Side-chain changes in a nanobody against an Amycolatopsis anti-anti-sigma factor

The site on this anti-anti-sigma factor from Amycolatopsis poses a problem of mixed chemistry. Its helices and an adjoining strand present nonpolar side chains among serines, charged residues and backbone groups. A binder has to cover the nonpolar surface while compensating any polar group that it takes away from water.

Target sequence: MTTALALVATTGGDGDRTLTATGEIDMSNAAEFGAALDRELASGAAVTVDLTGVTYLDSAGVSALFDRAADHDLRLRAPRLLERVLRISGLTEAVKVTIC

Starting nanobody (VHH) sequence: EVQLVESGGGVVQPGRSLRLSCAASGFTISGSFMHWVRQAPGKGLEWIGNINESGGTYYNPSLKSLVTISRDDSTNTLYLQMNSLRAEDTAIYYCARFVKLGDFDDEDAFYWGKGTLVTVSS

Structure prediction before any mutation:
Amino acid sequence: MTTALALVATTGGDGDRTLTATGEIDMSNAAEFGAALDRELASGAAVTVDLTGVTYLDSAGVSALFDRAADHDLRLRAPRLLERVLRISGLTEAVKVTIC
Amino acid sequence: EVQLVESGGGVVQPGRSLRLSCAASGFTISGSFMHWVRQAPGKGLEWIGNINESGGTYYNPSLKSLVTISRDDSTNTLYLQMNSLRAEDTAIYYCARFVKLGDFDDEDAFYWGKGTLVTVSS
């Protein structure tokens, strides 16, 4: 079985970077997700991770975000259905989260 | 069946310390992403901190100097050490196991304990 995850990186007119994730993030693809985060963070610019299309997120995905939050300007966009999980897991205290 | 049972709550004087326990069954704490969360009267849930599968800990910055999370693999028990307690720390304290977020409902993202009440009162 294959876990479906699409990752698209875009740069806005002001140089802001957005990594948009669509689908499912789990142990089978958390390394790929982390590598994409690392590529976007390499410039030193702030990076927004857009999770509005994410329908499944396990502890491997949350750990990938925590691992990058301590040393980088990382921000999240998240759907309301993730808000409680992100708050209870502590990500809302580690990074700026915008609920869409 | 997964169960989490918190204990160690009670009435305690300001300035004192308290250690809470969370006994787990149906799964192994050492391989799990575990959290402590509290709810003060009339307030929403407040995340205290977590311990990841490898034993790394992260804390709410507002509480970092006052709390410590640990576990004992031999007894499958999670602990929360709280120091210098104040009236604002009065709350029901829960341990929780993060499992996953599914497509349609976030209610099964965490297994929760029943909570243990801590009252900090003169």

All structures and outcomes here are computed, and none has been measured. Numbering is sequential along each chain and follows no antibody scheme. Each mutant is made from, and compared with, the running best, which is initially the starting nanobody.

Variant F98V+L101M shows a predicted loss in affinity. In the running best, both binder residues reach the target from CDR3: F98 lies against target D58, S59, V62 and V85, while L101 touches target L57, L81 and L82 and pairs its backbone with that of L57. The mutant cannot be placed reliably on the target. Valine may be too small to replace the ring, but the effects of the two changes cannot be separated.

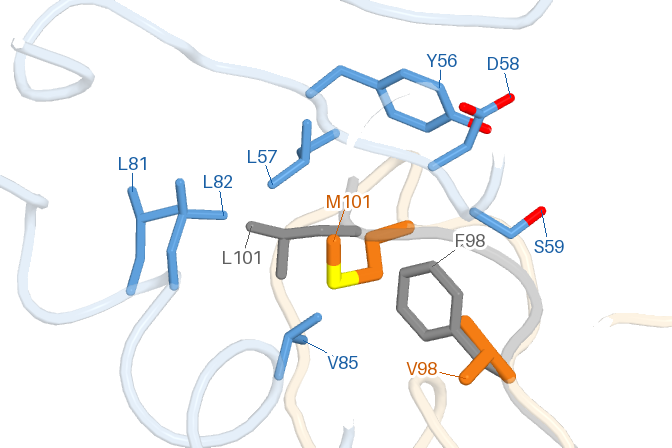
F98V+L101M near target L57, S59, L81 and V85, with old side chains gray, new ones orange and target residues blue. Here and below, any dashes link polar atoms that lie close in one sampled model; the description keeps to bonds found in a majority of the models.

Following Y58G+D103S, the complex is predicted to be far less stable. Beforehand, binder Y58 in CDR2 rests on target F66, and D103 in CDR3 shares a backbone hydrogen bond with target T55. No dependable arrangement emerges for the mutant. Glycine removes a ring and loosens the chain, whereas serine could in principle keep a backbone bond, although either change may contribute.

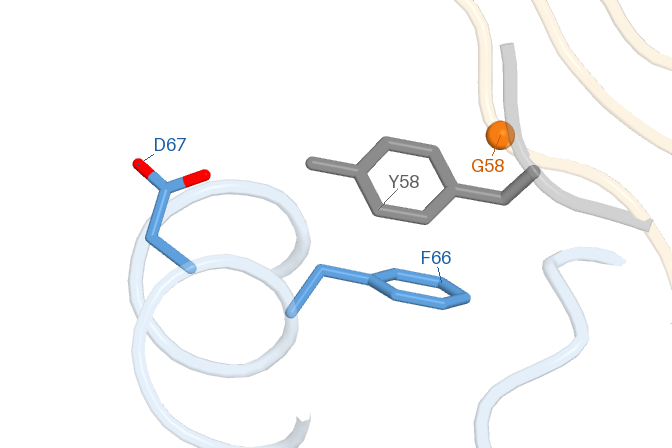
Y58G beside target F66 and D67.

Under L101H, the interface is expected to become neither stronger nor weaker. Histidine keeps the backbone bond to target L57, contacts target L81, L82 and V85, and hydrogen-bonds to the L81 backbone. Binder K100 also gains contact with target D58, and binder F104 with target L81. The cost of burying a polar ring among leucines may offset these additions, and the change is not kept.

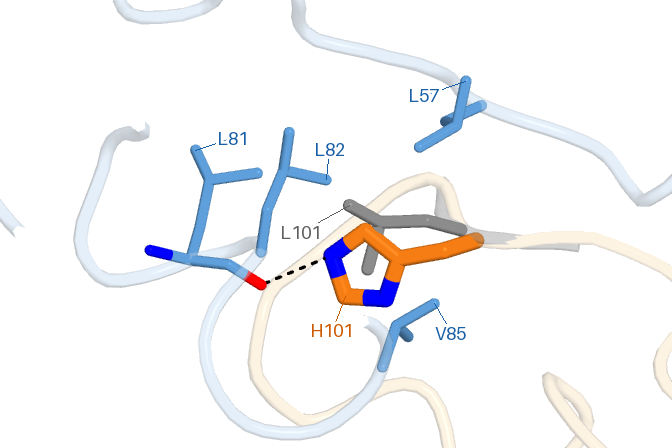
L101H among target L57, L81, L82 and V85.

Against the target, the F33A mutant is predicted to perform far worse than the running best. Binder F33 in CDR1 covers target S59, V62 and F66 along one helix. With alanine there, the nanobody has no well-defined position, probably because a methyl group cannot span that surface.

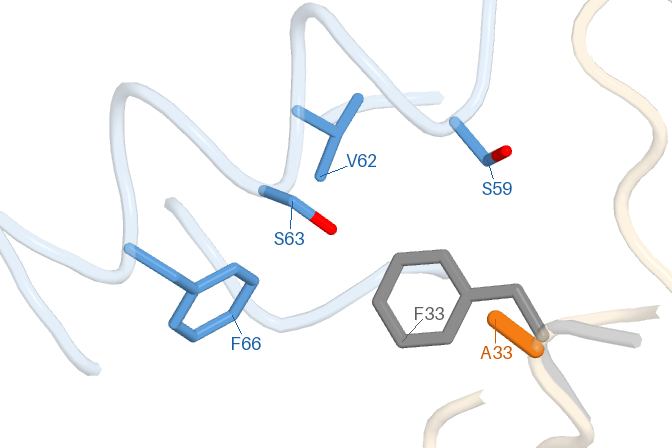
F33A, laid onto the earlier design's pose, with target S59, V62, S63 and F66.

F33Y+F110L is flagged for a large predicted loss in affinity. It alters both the CDR1 ring and binder F110 in CDR3, which meets target V85 and I88, and the resulting complex is too uncertain to assign contacts. The added hydroxyl may fit poorly, the leucine may cover too little, or both.

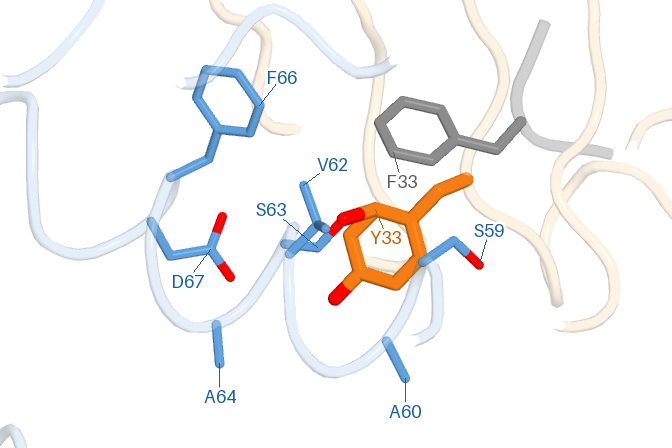
F33Y beside target S59, V62, S63 and F66.

Variant E53Q shows essentially no change in predicted affinity. This binder residue in CDR2 hydrogen-bonds to target S59 as either glutamate or glutamine, which suggests that the contact does not need a charge. The starting nanobody remains the running best.

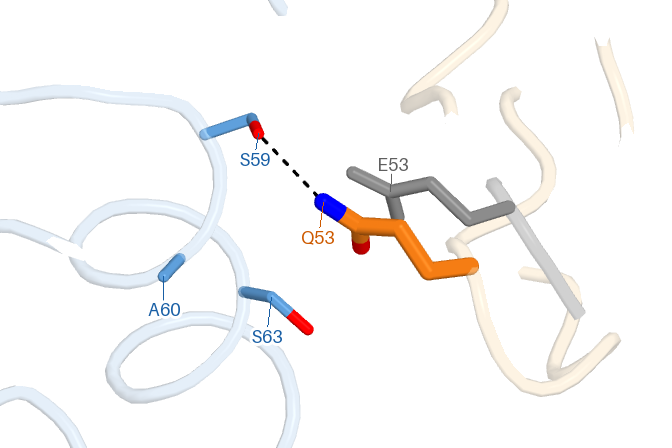
E53Q near target S59, A60 and S63.

Following L101F, the modelled complex is more stable. Phenylalanine retains the backbone bond to target L57 and settles against target L81, L82 and V85. Nearby, binder V99 gains a backbone hydrogen bond with target S59, and binder K100 reaches target D58. Histidine touched the same nonpolar residues without benefit, so a larger, more hydrophobic ring seems to suit them better. L101F is carried forward.

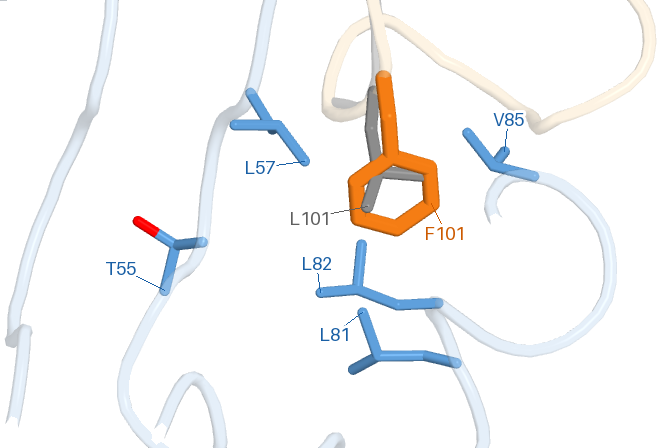
L101F among target L57, L81, L82 and V85.

Under H35Q, the interface is predicted to become much stronger. Binder H35 in CDR1 leans on target S89, whereas glutamine hydrogen-bonds to the backbone of target I88. Its flexible amide plausibly reaches a backbone group that the rigid imidazole cannot. The gain comes despite the loss of a bond from binder Y58 to the target F66 backbone, and of contact between binder F110 and target S89. H35Q joins L101F in the running best.

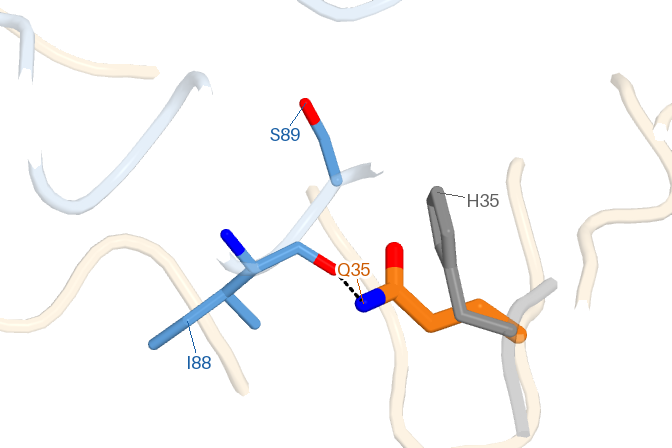
H35Q beside target I88 and S89.

Against the target, K100A+G102N is predicted to perform better than the running best. In the binder's CDR3, A100 touches target Y56 and D58 as lysine did, and N102 lies against target Y56, where glycine only grazed T55 and Y56. Binder F101 adds contacts with target T55, Y56 and L57. The loop appears to fit the strand more closely, although neither change can be credited alone. Both are carried forward.

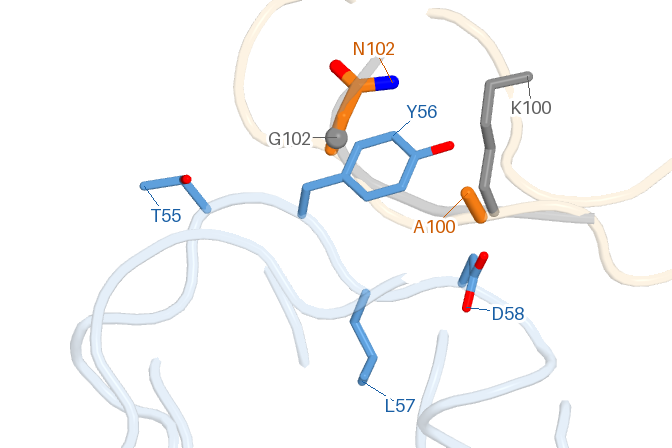
K100A+G102N along target T55, Y56, L57 and D58.

D108E is flagged as probably neutral for predicted affinity. Binder D108 in CDR3 forms a salt bridge with target R84, while the longer glutamate makes no lasting contact with the target. The bridge therefore seems to contribute little, as is common when water competes for both charges. Aspartate stays.

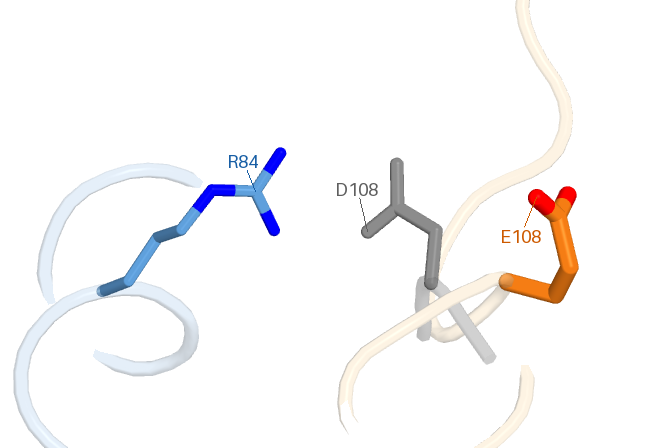
D108E near target R84.

Variant Q35H shows a loss in predicted affinity. Restoring histidine trades the hydrogen bond to the target I88 backbone for contact with target S89, and binder F101 loses touch with target Y56. This supports the inference that the amide's bond matters, and glutamine is retained.

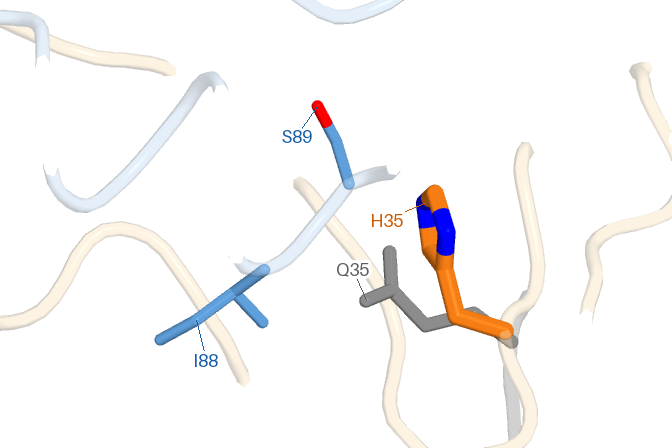
Q35H beside target I88 and S89.

Following N102R, the modelled complex is about equally stable. Arginine lies against target Y56, as asparagine does. That side chains so different in length and charge fare alike suggests a fairly undemanding contact. The running best keeps N102.

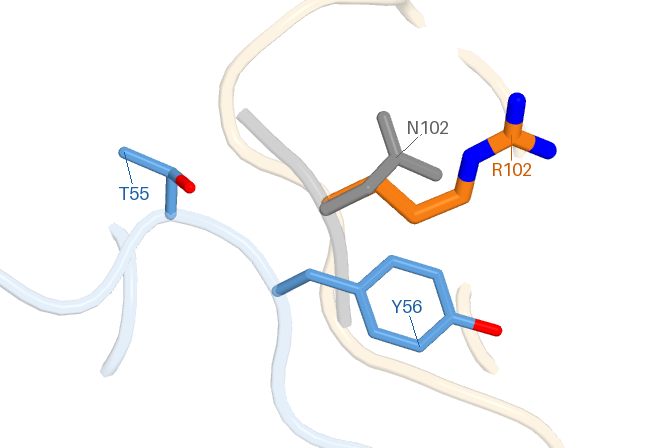
N102R near target T55 and Y56.

Under F101L, the interface is expected to become weaker. Leucine keeps the backbone bond to target L57 and still meets target L81, L82 and V85, but it gives up the ring's packing against target T55, Y56 and L57. The bridge from binder D108 to target R84 also disappears, though D108E lost it without evident cost. Reduced coverage of the strand is the likelier cause, and F101 stays.

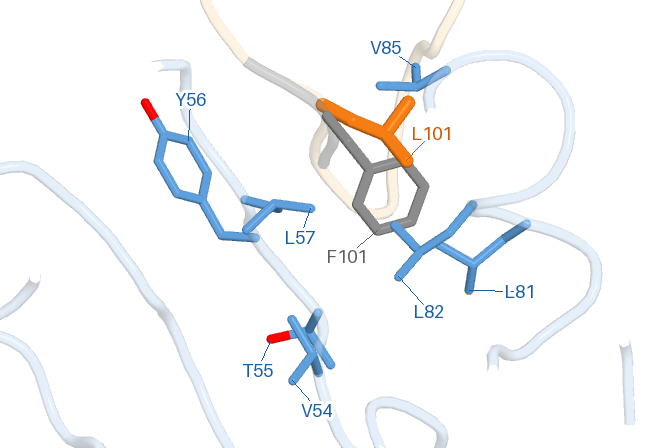
F101L among target T55, Y56, L57, L81, L82 and V85.

Against the target, F101W+D108W is predicted to perform on par with the running best. Binder W101 keeps the backbone bond to target L57 and most of the ring's contacts, exchanges packing on L57 for target V54, and hydrogen-bonds to the target L81 backbone. Binder W108 loses the salt bridge and finds no steady partner. Position 101 appears to have room for a larger ring, although opposing effects could be cancelling. Neither change is kept.

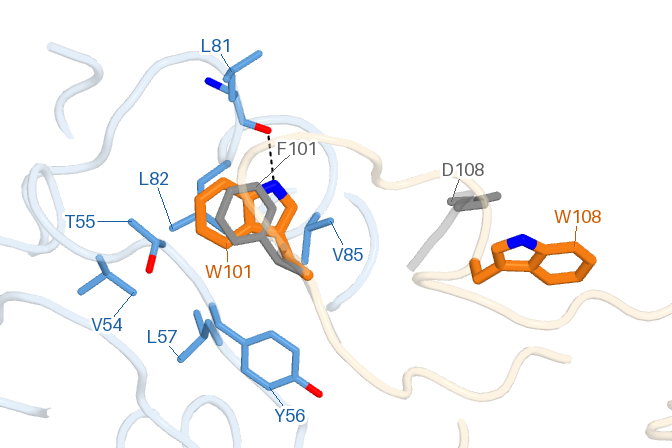
F101W+D108W with target V54, Y56, L57, L81 and V85.

F101Y is flagged as making little difference to predicted affinity. Tyrosine preserves the backbone bond and contacts target Y56, L57, L81, L82 and V85, though no longer T55. A six-membered ring apparently serves here with or without a hydroxyl. Phenylalanine is retained.

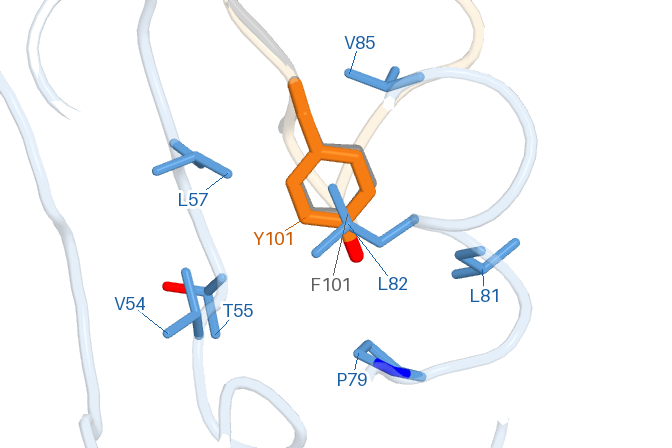
F101Y among target T55, L57, L81, L82 and V85.

Variant Y58H shows about the same predicted affinity. Binder Y58 rests on target F66 and, in the running best, hydrogen-bonds to target D67. Histidine keeps only the F66 contact, and binder F101 loses contact with target Y56. A ring against target F66 may be sufficient at this position. The change is not carried forward.

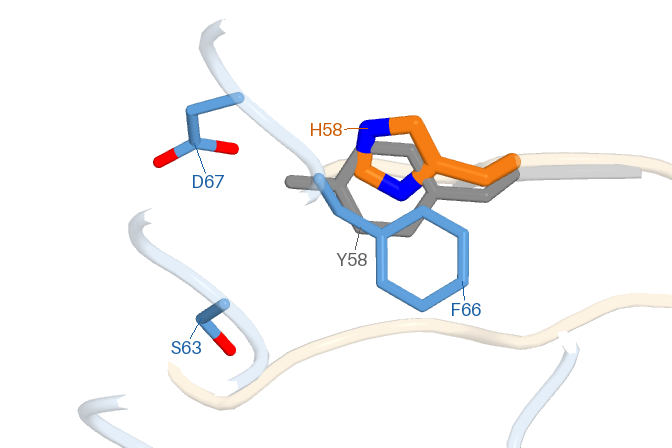
Y58H near target S63, F66 and D67.

Following F110L, the complex is predicted to be far less stable. Binder F110 spans target V85 and I88, whereas leucine reaches only I88. Binder F98 gains contact with target S89, but binder L45 parts from target I88, binder N60 parts from target E93, and binder E53 loses its hydrogen bond to target S63. These scattered losses suggest that the ring helps seat the whole nanobody, and F110 stays. This change could also account for the F33Y+F110L result, which leaves the effect of F33Y unresolved.

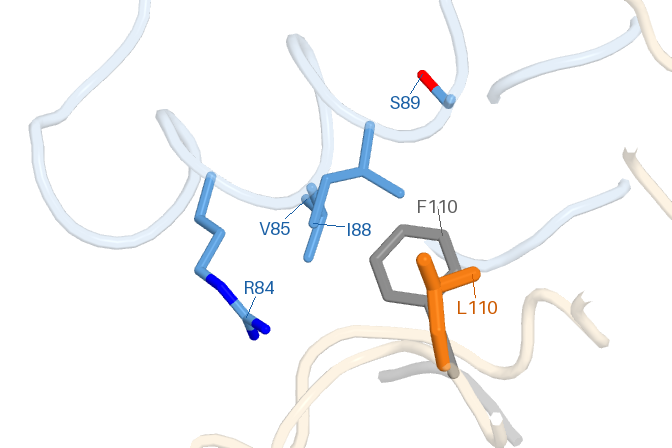
F110L beside target R84, V85, I88 and S89.

The best design overall carries H35Q+K100A+L101F+G102N. Its interface is modelled with confidence, and it is predicted to bind far better than the starting nanobody.

Final sequence: EVQLVESGGGVVQPGRSLRLSCAASGFTISGSFMQWVRQAPGKGLEWIGNINESGGTYYNPSLKSLVTISRDDSTNTLYLQMNSLRAEDTAIYYCARFVAFNDFDDEDAFYWGKGTLVTVSS

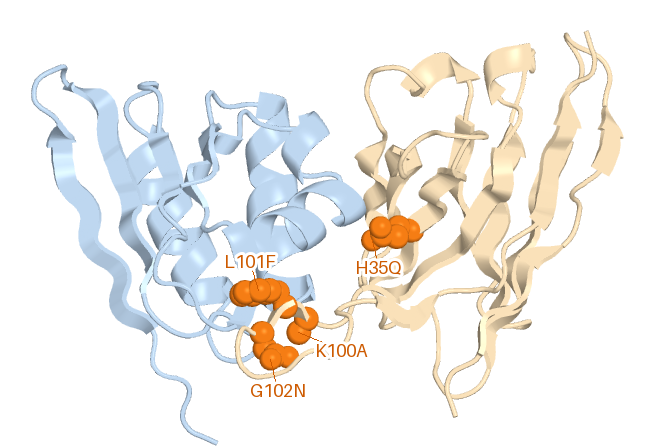
The whole final complex, with the target pale blue, the binder pale orange and side chains that differ from the start as orange spheres.

Against this target, the predictions favor aromatic rings over the nonpolar helical surfaces: binder F33 on target V62 and F66, binder F110 on target V85 and I88, and phenylalanine or tyrosine, possibly tryptophan, at binder 101 between the target strand and L81, L82 and V85. Binder F98 may belong in this group, but it was changed only in a pair. They also favor hydrogen bonds to the target backbone, particularly from binder Q35 to target I88, and a CDR3 that runs close along target T55 to S59, as it does with A100 and N102 together.

There is more latitude at binder 53 (glutamate or glutamine), 58 (tyrosine or histidine), 102 (asparagine or arginine) and 108, where the salt bridge appears dispensable. The predictions argue against alanine at binder 33, histidine at 35, leucine at 110, and leucine or histidine in place of the larger ring at 101, as well as the pairs F98V+L101M and Y58G+D103S.